# A helical minibinder against UPF0122 protein E7676_05975

The starting design was a 67-residue minibinder that laid its first and third helices against the clostridial UPF0122 protein E7676_05975. All structures and binding verdicts here are computed predictions, with no experiment behind them.

Target sequence, possibly a single domain: MFEKNMRFVYLLDFYAELLDEHVRGVMRAYYEDDLSLAEIAEDVGISRQGVRHLIKKGEEQLDFFEARLGLAKRDEELFEICKTIRSISEHLAKSEDFSADSKELLNISEAIMKGNQDVRESN

Starting binder: MDKEVRRKLEELLDKVFRGEITEEELREETDEIEEAAQDSGESPTETELVEQLLSLLSRIVARLQRR

On binder helix 1, Leu13, Val16 and Phe17 covered the target's Ile81, Thr84, Ile85, Ser87 and Ile88. On helix 3, Leu49, Leu53, Leu56, Ile60 and Leu64 lay along a largely hydrophobic surface that included the target's Ile112, Ile108, Leu105, Leu92 and Phe98, while binder Met1 rested on Leu78. Salt bridges ringed this core, joining binder Arg6, Glu46, Arg59, Arg63 and Arg67 to target Glu77, Arg74, Glu104, Asp101 and Asp97, respectively.

Each variant was made from, and compared with, the best design so far, called the template.

## 1. Phe17 to Lys and Gln52 to Arg

The verdict on changing Phe17 to Lys and Gln52 to Arg was an improved binder, as predicted against the starting design. Lys17, on helix 1, kept the ring's packing on the target's Ser87 and Ile88 and also reached Thr84. On helix 3, Gln52 had only grazed target Ile108, whereas Arg52 packed against it. Both new side chains can lay a long carbon stem on a surface while leaving their charge in water, which may suit the interface rim. Neither could be credited alone, and both were carried into the template.

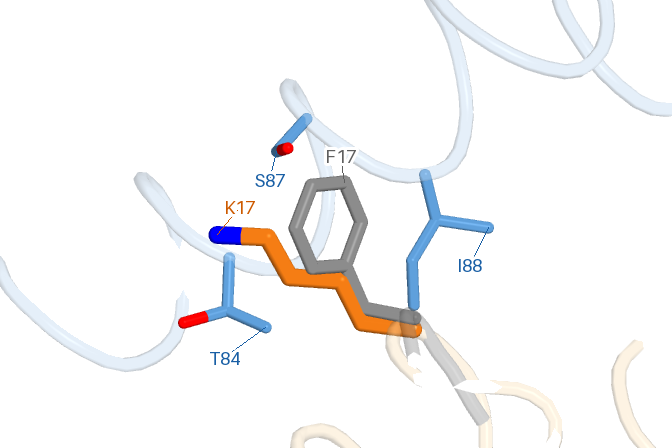
Phe17 to Lys beside target Thr84, Ser87 and Ile88, with the old side chain in gray, the new one in orange and target residues in blue. Only one of the repeated predictions is pictured each time, with dashes for its possible hydrogen bonds; some don't hold up in repeat predictions, and the text doesn't count them.

## 2. Met1 to Lys and Leu9 to Met

Swapping Met1 to Lys and Leu9 to Met left a far weaker predicted binder. At the binder's N-terminus, Met1 had packed on the target's Leu78, but Lys1 found no lasting partner. Met9 touched target Ile81 as Leu9 had, and binder Glu10 now lay near the like-charged Glu80 of the target. Lost hydrophobic cover and charge repulsion may both have contributed. The template was kept.

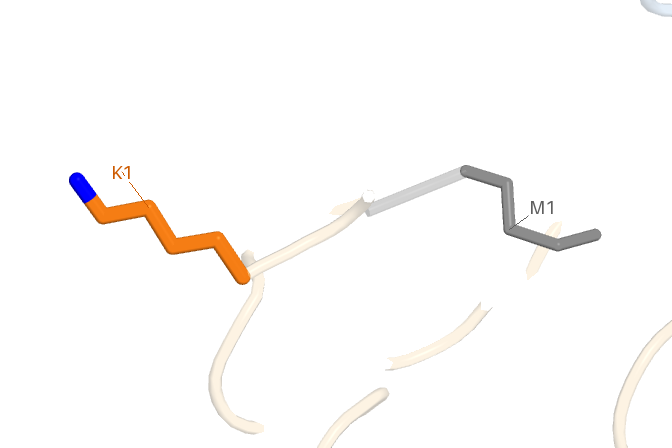
Met1 to Lys, with the old binder laid onto the new pose and no target residue near enough to draw.

## 3. Glu46 to Asp and Arg63 to Lys

Glu46 to Asp with Arg63 to Lys, both on helix 3, made no real difference to predicted binding. The shorter Asp46 lost the salt bridge to the target's Arg74, and binder Leu9 slipped off Ile81. Lys63 reproduced the arginine's hydrogen bond to the target's Asp97 backbone, its packing on Phe98 and its salt bridge with Asp101. Neither change was carried forward.

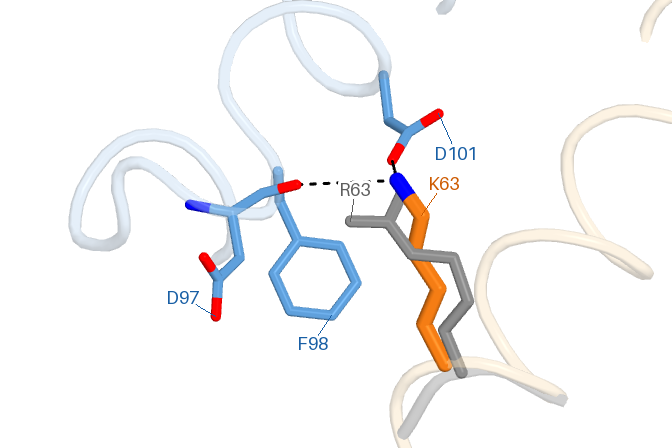
Arg63 to Lys beside target Asp97, Phe98 and Asp101.

## 4. Arg6 to Lys and Leu57 to Ile

For Arg6 to Lys with Leu57 to Ile, the predicted call was sharply reduced binding. On helix 1, Lys6 retained the salt bridge to the target's Glu77 and the packing on Leu78 and Ile81. It no longer packed against Arg74 or Glu77, yet stayed near the positive charge of Arg74. Ile57, like the leucine, only brushed target Leu105, and binder Lys17 gained a hydrogen bond to Ser87.

These modest shifts did not fully explain so large a drop. Either the lost arginine packing or a β-branched residue in helix 3 might have been responsible, and both changes were dropped.

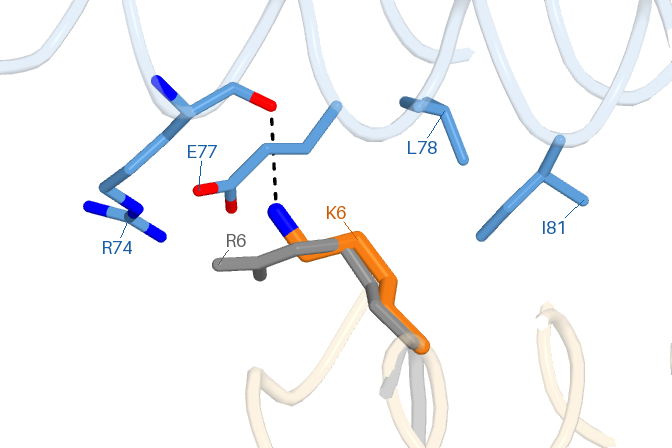
Arg6 to Lys beside target Arg74, Glu77, Leu78 and Ile81.

## 5. Arg63 to Leu

Arg63 to Leu was flagged as probably a looser binder than the template. Leucine still packed on the target's Phe98 but could form neither the hydrogen bond to the Asp97 backbone nor the salt bridge with Asp101. Binder Arg59 picked up Asp101, apparently without making up the loss. Set beside the lysine in variant 3, this suggested that the acidic site favored a positively charged hydrogen-bond donor. Arg63 stayed.

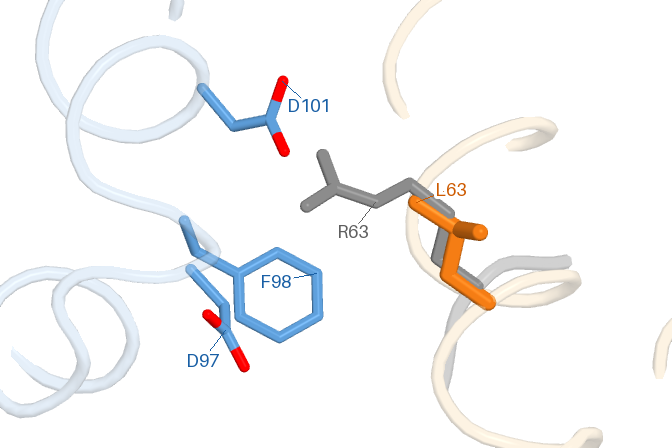
Arg63 to Leu beside target Asp97, Phe98 and Asp101.

## 6. Met1 to Leu and Arg59 to Lys

Against the template, the variant with Met1 to Leu and Arg59 to Lys was predicted to bind more weakly. Leu1 only skimmed the target's Arg74 and Leu78, where methionine had packed on Leu78. On helix 3, Lys59 failed to hold the salt bridge with target Glu104. Each replacement preserved the general chemistry but shortened the reach, and either could have caused the decline. Neither was kept.

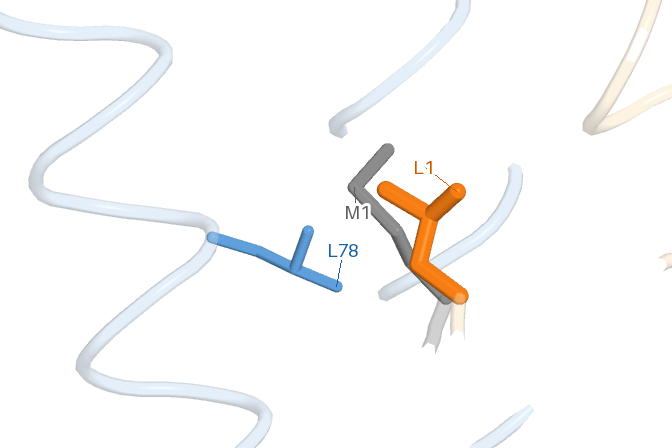
Met1 to Leu beside target Leu78.

## 7. Glu46 to Tyr and Arg63 to Lys

Glu46 to Tyr with Arg63 to Lys earned a predicted verdict of equivalent binder. Tyr46 gave up the salt bridge with the target's Arg74, instead packing on Ile112 and Gly115 and hydrogen-bonding to the backbone of Ile112 and Asn116. Lys63 again matched the arginine's contacts. The tyrosine's new partners brought no evident net gain, and the template stood.

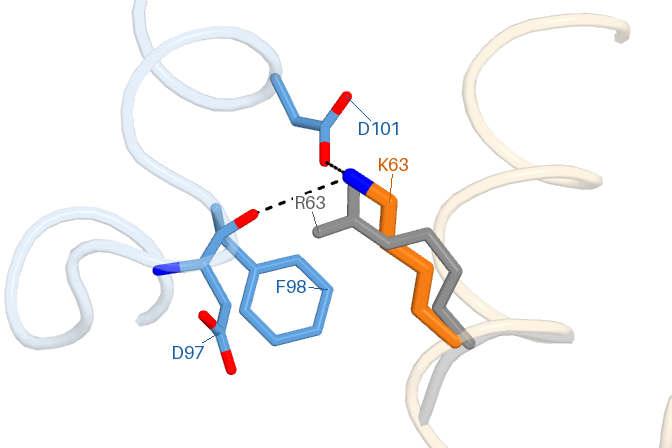
Arg63 to Lys next to the target's Asp97, Phe98 and Asp101.

## 8. Glu46 to Asp

With Glu46 changed to Asp alone, the binder was expected to bind much like the template. As in variant 3, the salt bridge to target Arg74 disappeared, along with binder Leu9's packing on Ile81. That salt bridge therefore seemed dispensable, perhaps because water competes well for charges at an interface edge. Glu46 was retained.

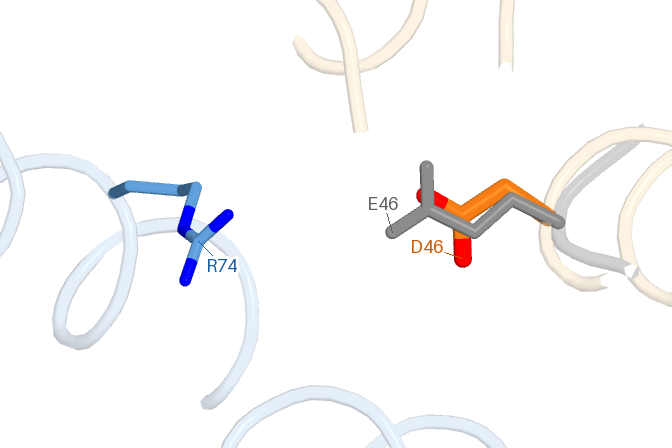
Glu46 to Asp beside target Arg74.

## 9. Leu56 to Ala

Leu56 to Ala gave essentially no change in predicted binding. From helix 3, leucine had packed on the target's Asp101, Glu104 and Leu105, while alanine made only glancing contact with Glu104, Leu105 and Ile108. Binder Arg59 gained a salt bridge to Asp101, and Leu9 lost its contact with Ile81. With partly acidic surroundings, the leucine may have contributed little hydrophobic burial. The change was not adopted.

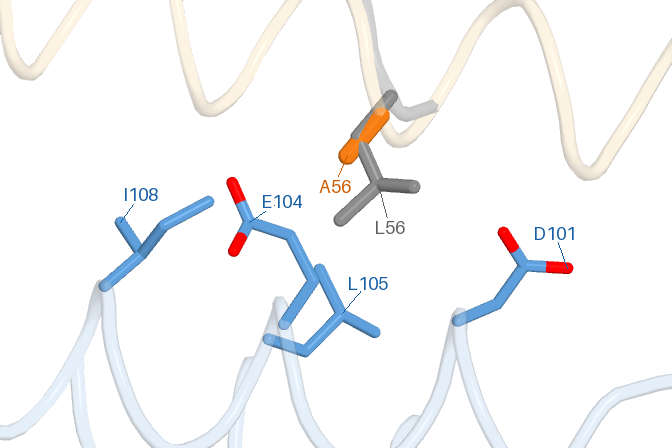
Leu56 to Ala beside target Asp101, Glu104, Leu105 and Ile108.

## 10. Arg6 to Trp

The predicted call on Arg6 to Trp was reduced binding. The ring packed on the target's Leu78 and Ile81 but lost the Glu77 salt bridge and the packing on Arg74 and Glu77. Binder Met1 also came off Leu78, although Glu10 now packed on Ile81. Removing the like-charge pairing with Arg74 evidently did not compensate, suggesting that this mixed patch suited arginine's long stem and charged tip. Arg6 stayed.

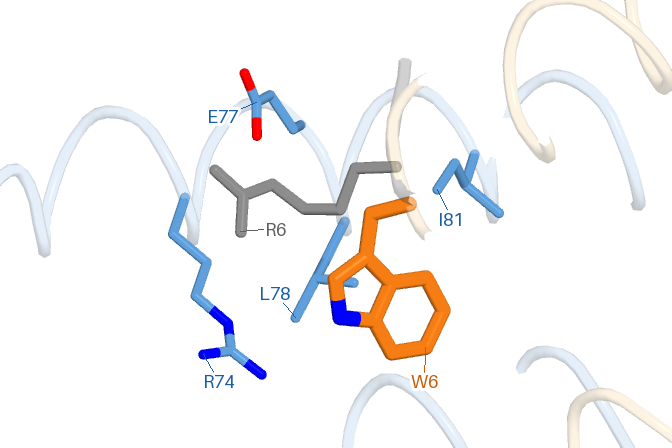
Arg6 to Trp beside target Arg74, Glu77, Leu78 and Ile81.

## 11. Arg67 to Gln

Arg67 to Gln was flagged as probably indistinguishable from the template in binding. This C-terminal residue had paired with the target's Asp97 in the starting design but had no stable contact in the template. Gln67 only brushed target Phe98, and binder Leu9 again left Ile81. A loosely held chain end probably had little to lose, and the template was unchanged.

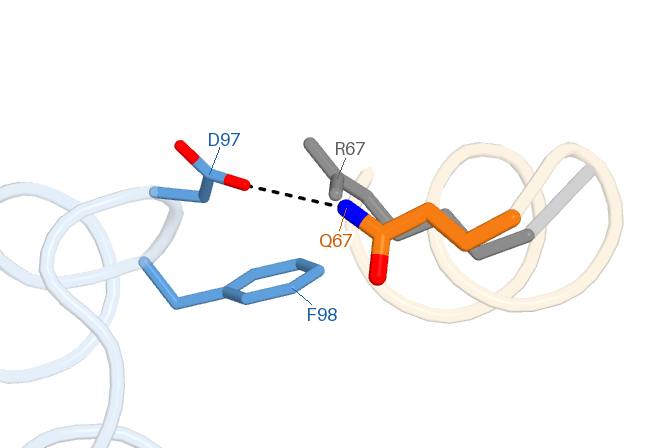
Arg67 to Gln beside target Asp97 and Phe98.

## 12. Glu10 to Gln

Compared with the template, the Glu10 to Gln variant was predicted to bind more tightly. On helix 1, Glu10 had made only faint contact with the target's Glu80 and Ile81. Gln10 packed on Ile81 and hydrogen-bonded to both its backbone and Thr84. The amide is about the size of the carboxylate, but it can donate hydrogen bonds and carries no charge for Glu80 to repel, which plausibly let it settle in. This variant became the template.

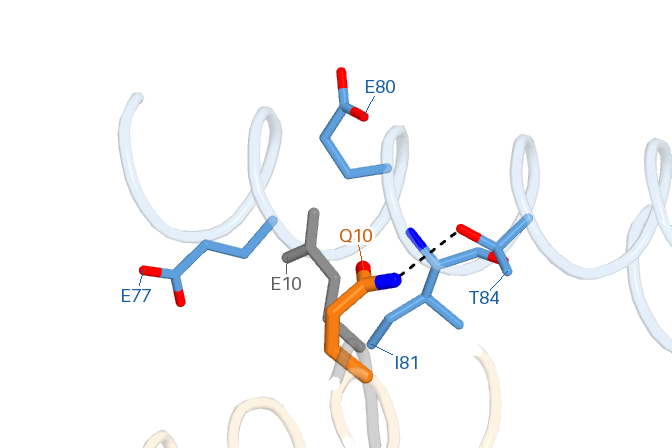
Glu10 to Gln beside target Glu77, Glu80, Ile81 and Thr84.

## 13. Arg63 to Lys

Arg63 to Lys on its own was judged an equivalent binder in the prediction. Lysine preserved the contacts with the target's Asp97 backbone, Phe98 and Asp101. Given the decline with leucine, a long, positively charged side chain appeared to matter more than which one it was. The template kept its arginine.

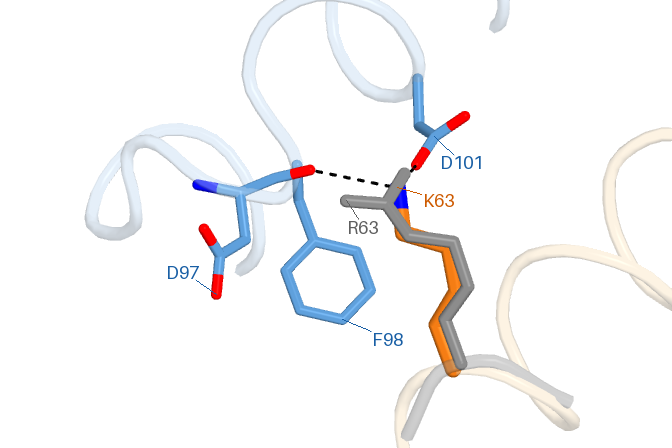
Arg63 to Lys with target residues Asp97, Phe98 and Asp101.

## 14. Lys3 to Glu and Arg63 to Lys

Swapping Lys3 to Glu and Arg63 to Lys left predicted binding level with the template. Lys3, early in helix 1, had held no target contact. Glu3 formed a salt bridge with the target's Lys73 but also approached the like-charged Glu77, so attraction and repulsion may have cancelled. Lys63 behaved as before, and neither change was taken up.

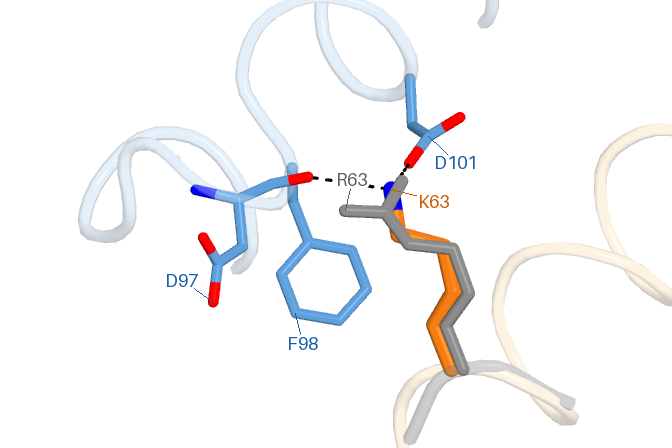
Arg63 to Lys alongside the target's Asp97, Phe98 and Asp101.

## 15. Leu49 to Ile

Leu49 to Ile produced no appreciable shift in modelled binding. Both side chains packed from helix 3 onto the target's Ala111 and Ile112, so this hydrophobic patch seemed to accept either branching pattern. Leu49 was retained.

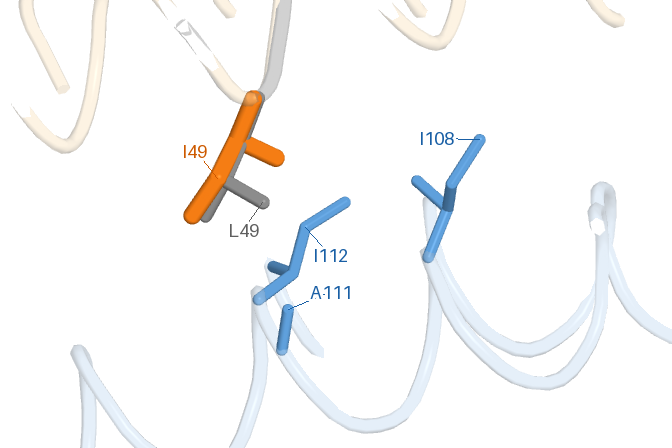
Leu49 to Ile beside target Ile108, Ala111 and Ile112.

## 16. Leu56 to Thr

The predicted call on Leu56 to Thr was little effect on binding. The smaller, polar threonine still packed on the target's Asp101, Glu104 and Leu105, while binder Leu9 lost its packing on Ile81. As with alanine, a large hydrophobic group seemed unnecessary here. The template stood.

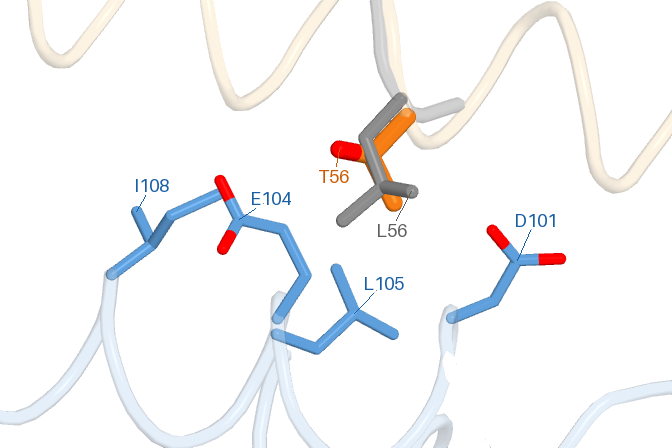
Leu56 to Thr beside target Asp101, Glu104, Leu105 and Ile108.

## The best design and what the target favored

The best design was variant 12, which combined Glu10 to Gln, Phe17 to Lys and Gln52 to Arg. It was predicted to bind far better than the starting design, with a confidently modelled interface.

Final binder: MDKEVRRKLQELLDKVKRGEITEEELREETDEIEEAAQDSGESPTETELVERLLSLLSRIVARLQRR

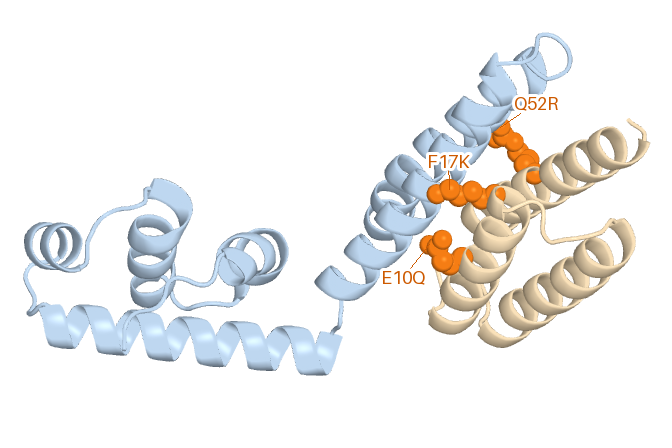
The whole final complex, with the target in pale blue, the binder in pale orange and side chains that differ from the start as orange spheres.

The modelled core rested on binder Leu13, Val16, Leu53, Ile60 and Leu64, covering the target's Ile81, Ile85, Ile88, Leu92, Phe98, Leu105 and Ile108. These positions were never varied, so the case for keeping them hydrophobic came from contacts alone.

Around that core, the predictions favored a neutral amide at binder position 10, facing target Ile81 and Thr84, and Arg or Lys at 63, facing Asp97 and Asp101. They favored Arg6 by target Glu77, and Lys17 and Arg52 as a pair, with Arg52 also bridging to Glu104 in the final model. Binder positions 3, 46, 49, 56 and 67 tolerated the replacements tried.

The predictions argued against an acid at position 10 near target Glu80, and against trading the charge at 6 or 63 for a hydrophobic group. They also counselled caution at Met1, Leu9, Leu57 and Arg59, and with lysine at 6, where even conservative changes, tried only in pairs, accompanied weaker predicted binding.